Side-chain replacements in a minibinder directed at CmpR

The target was the HTH-type transcriptional activator CmpR: MKNLNLDYLESFRVVIASGSFSAAAERLQLTQPAVSLQVRQLEKSLNATLIERVGRKARPTAAGSALLSHAEQINAAVTSAVDAVAQQTNGTAGRVRLGTGATACIFLLPPILRALRTALPSLEITVTTGNTAEIAKAVEDNTIDIALVTLPVSGRSFEITPVMDDEFVLIAPRAMALPARITPAVLASKPVLLFEPGGNTRRTADEWLARGGVSLKPLMSLGSVEAIKEMVRAGLGCAILPGMAVPAKATPRDLVVRSLSPKLHRRLAVVIRRDKRLDRGLRQTLAALKALSAKH

The starting binder had 86 residues: RRRRRDDLELLLRLLSSQSTLRLRFVGTPDPDILFMIADLPGGFKMVIVFTFDDDGTWSPRIFFFDGDDDDDDDDEIIERVLRLLR

The site comprised a largely hydrophobic helical surface of the target (A102 to R117), an adjacent strand (I125 to T129) and a patch around S224 and E226. The binder's first strand paired with that target strand, while its first helix and remaining strands covered the helical surface. All structures and effects described here were computed by a predictive model and may not reflect real binding.

The first design was R5I/L15Y, in the binder's first helix. R5 had touched target E226 and formed a salt bridge with E230, and L15 had rested on A102, C105, I106 and T129. The pair made little difference to predicted binding. Neither new residue held a steady target contact, and the contacts did not explain why this cost so little.

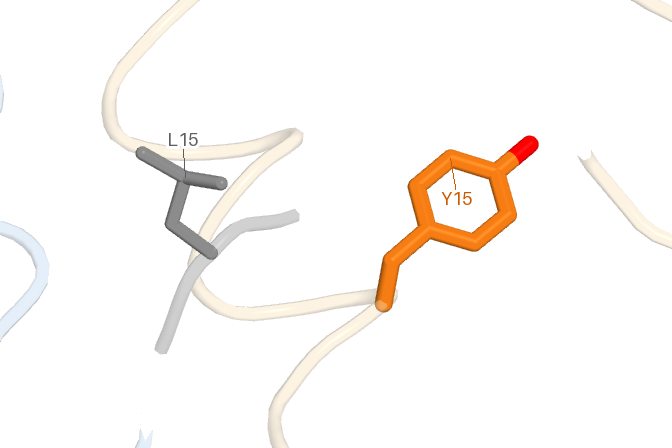
L15Y, with the old binder overlaid on the new pose and no target residue near enough to draw; close-ups show old side chains gray, new ones orange and target residues blue. The close-ups each come from a single predicted structure, whose polar contacts are dashed; the description keeps to bonds found in a majority of the models.

In L8I/E9Y, binder L8 had lain against target E226, and E9 had touched and hydrogen-bonded to S224. Following these replacements, the target was predicted to be bound about as well as by the parent sequence, still the starting binder. I8 and Y9 kept the same partners without the hydrogen bond, suggesting that this bond contributed little.

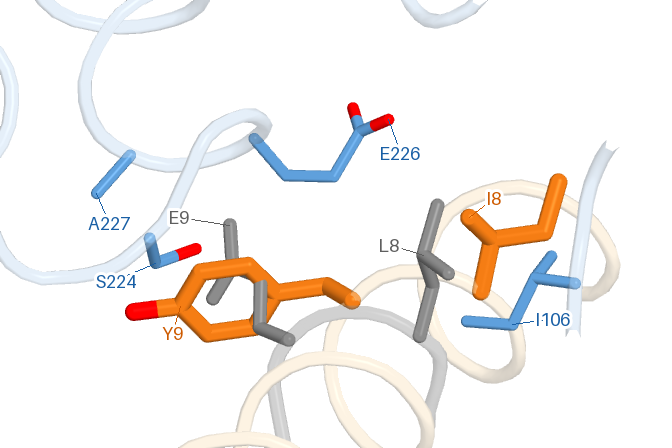
L8I and E9Y with target I106, S224, E226 and A227.

L15G/F50W replaced the binder leucine contacting target A102, C105, I106 and T129, and a third-strand phenylalanine contacting P110. This variant was expected to bind far more weakly than the parent sequence. No reliable bound arrangement emerged. Glycine offers no side chain and tends to destabilize helices, a plausible cause, although this design alone could not separate the two replacements.

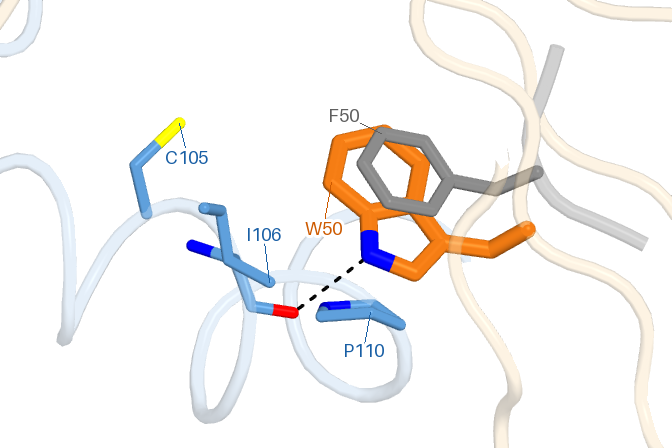
F50W with target C105, I106 and P110.

R22T altered the binder's first strand, where arginine had only grazed target T126, V127 and T128. Predicted affinity improved, and this design became the parent sequence. T22 hydrogen-bonded to T128, while binder R5 and L23 lost their packing against E226 and V127, respectively. Threonine favors strand conformations and may have steadied the pairing, so the new bond was not necessarily the cause.

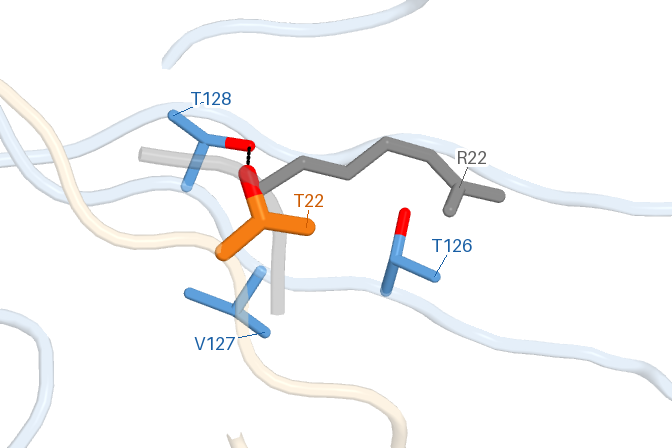
R22T with target T126, V127 and T128.

F50W was then made alone, enlarging the binder ring that lay on target P110. With it swapped in, the modelled binder performed much like the parent sequence. W50 reached I106 as well as P110, but binder M36 lost L113 and V127, so gains and losses may have cancelled. This tolerance pointed to glycine at position 15, or the combination, as the source of the earlier large decline.

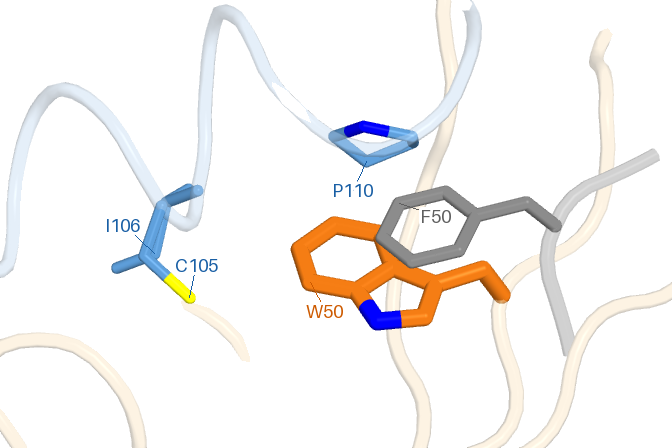
F50W with target C105, I106 and P110.

In L21V/W58F, binder L21 had shared a backbone hydrogen bond with target T129, while W58 had covered F107, P110 and P111 and hydrogen-bonded to the I106 backbone. Binding was expected to stay level with the parent sequence. V21 retained the backbone bond, and F58 kept all three packing partners but had no ring NH to donate. Aromatic coverage thus seemed more important than that bond.

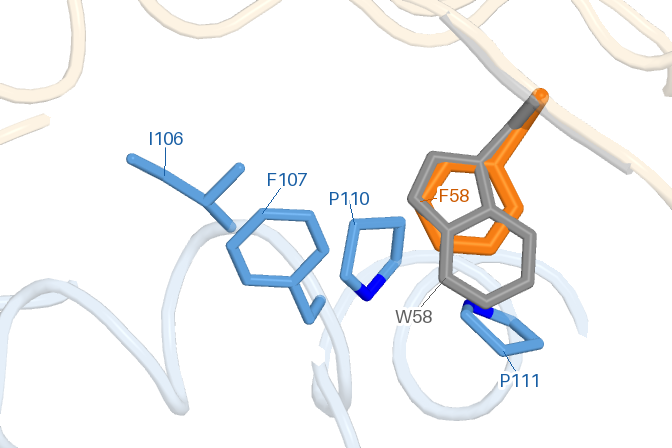
W58F with target I106, F107, P110 and P111, the old binder overlaid on the new pose.

L12F replaced a binder helix residue that had touched target I106. It made no appreciable difference to predicted binding. F12 additionally reached T103 and F195, so there was apparently room for a ring but little benefit in filling it.

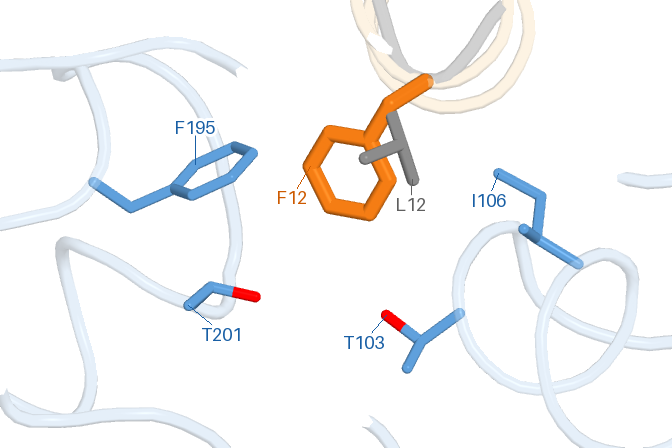
L12F with target T103, I106, F195 and T201.

In L23N/F52H, binder L23 had paired through its backbone with target V127, and F52 had packed against P110, P111 and R114. After these replacements, the target was predicted to be bound less well than by the parent sequence. N23 kept the backbone bond, but H52 only brushed R114, and binder W58 lost its I106 bond and F107 contact. More polar side chains probably suited this hydrophobic surface poorly, though neither was tested alone.

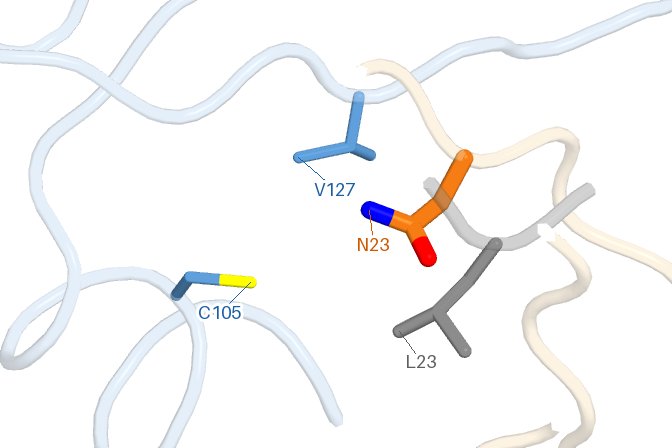
L23N with target C105 and V127.

L23F/F25I changed two residues of the binder's first strand. L23 had bonded to the target V127 backbone, while F25 had bonded to the I125 backbone and touched I125 and R117. The variant was expected to bind more strongly, and replaced R22T alone as the parent sequence. Both backbone bonds persisted, and I25 added contacts with L113 and V127. The branched isoleucine may have fitted better between the target's helix and strand, but F23 could also have contributed.

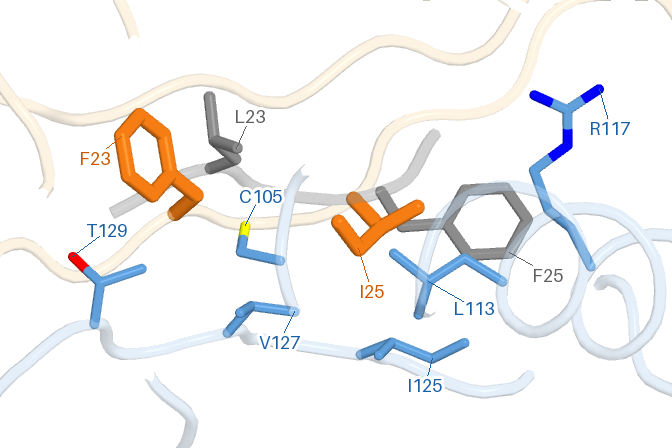
L23F and F25I with target C105, L113, R117, I125, V127 and T129.

In L21F/F52I, binder L21 had supplied the backbone bond to target T129, and F52 had covered P110, P111 and R114. Predicted affinity was roughly maintained. F21 preserved the bond, whereas I52 made no lasting contact and binder W58 again lost its I106 bond and F107 contact. Similar losses had accompanied L23N/F52H, so that decline may have owed more to polarity or to N23 than to the missing phenylalanine.

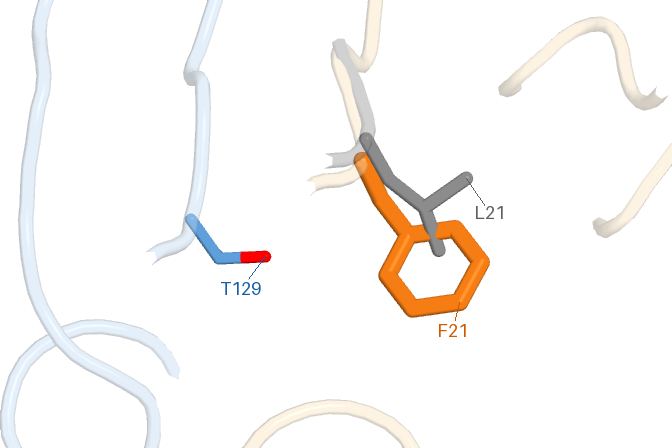
L21F with target T129.

L12F/D32N replaced the binder leucine on target I106 and a loop aspartate that formed a salt bridge with R114. With both swapped in, modelled binding remained close to that of the parent sequence. F12 touched T103, I106, F195 and V225, and N32 hydrogen-bonded to R114. A neutral partner therefore appeared adequate for this arginine.

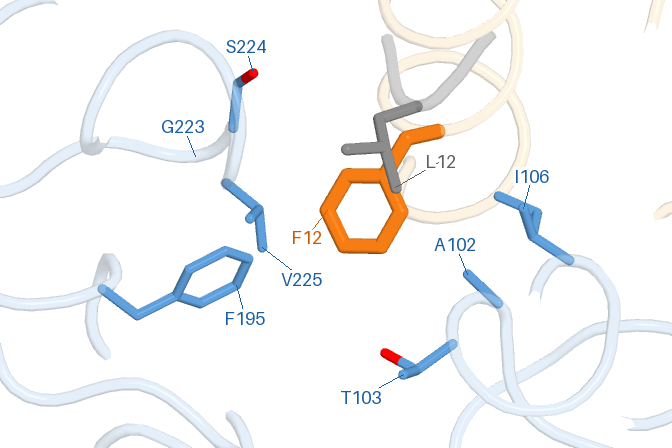
L12F with target A102, T103, I106, F195, G223, S224 and V225.

S59V lay in the binder's fourth strand, where serine had made no persistent target contact. Binding was expected to remain level with the parent sequence. Valine likewise found no partner, consistent with a position outside the interface.

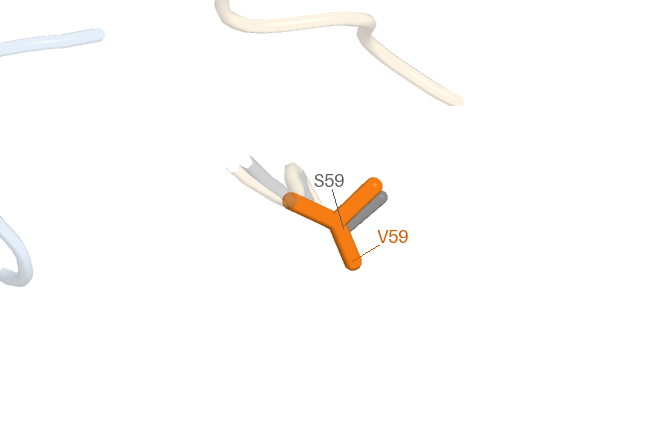
S59V, with no target residue near enough to draw.

In T22K/I33V, binder T22 had hydrogen-bonded to target T128, and I33 had lacked a stable contact. The pair left predicted binding essentially unchanged. K22 lay against T126, and V33 made a backbone hydrogen bond with R117. Either the T128 bond was dispensable or these contacts compensated for it.

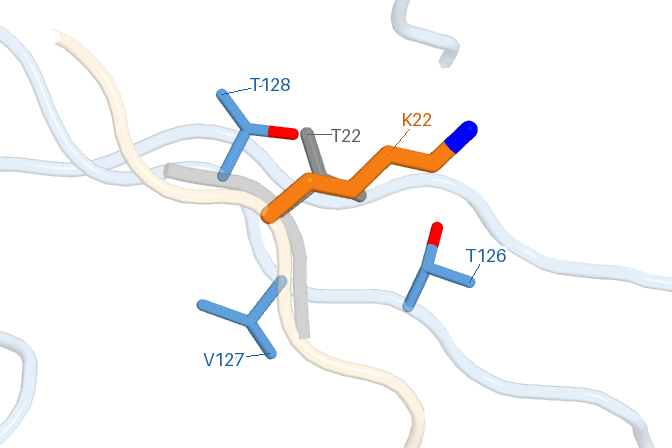
T22K with target T126, V127 and T128.

E9F/L12F replaced binder helix residues that had touched target S224 and I106, respectively. Following this change, the target was predicted to be bound about as well as by the parent sequence. F9 added A227, and F12 contacted T103, I106, F107, F195 and V225. Broader coverage of this region again appeared to bring no advantage.

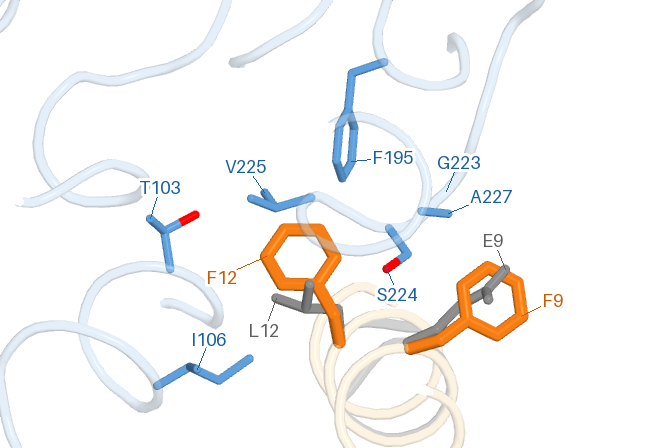
E9F and L12F with target T103, I106, F195, G223, S224, V225 and A227.

The best design carried R22T/L23F/F25I and was predicted, with a confidently modelled interface, to bind far better than the starting binder: RRRRRDDLELLLRLLSSQSTLTFRIVGTPDPDILFMIADLPGGFKMVIVFTFDDDGTWSPRIFFFDGDDDDDDDDEIIERVLRLLR

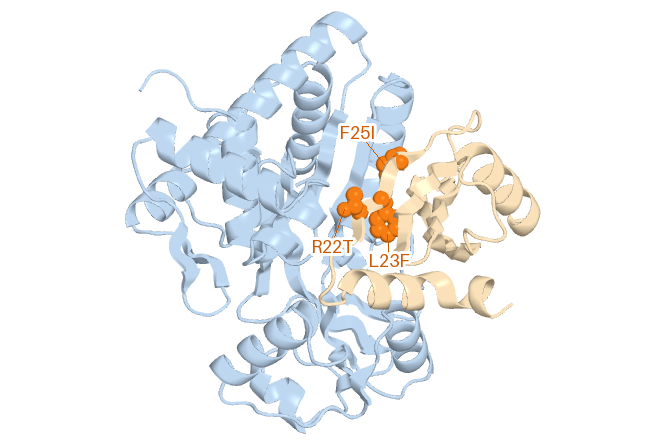
The final complex, with the target pale blue, the binder pale orange and side chains differing from the start as orange spheres.

Overall, the predictions favored a binder strand paired through positions 21, 23 and 25 with target T129, V127 and I125. Both gains arose in this strand, with threonine at 22 and the hydrophobic combination of F23 and I25, the latter reaching target L113. Binder L8, L11, L12 and L15 covered target I106, and aromatic residues at 50, 52 and 58 covered P110 and its neighbors, although several of these positions tolerated other hydrophobic side chains. Extra helix bulk and individual polar contacts at 5, 9, 32 and 58 seemed to matter little. The predictions argued against glycine at 15 and against polar residues at 23 and 52 together, with the caveat that both warnings came from paired replacements.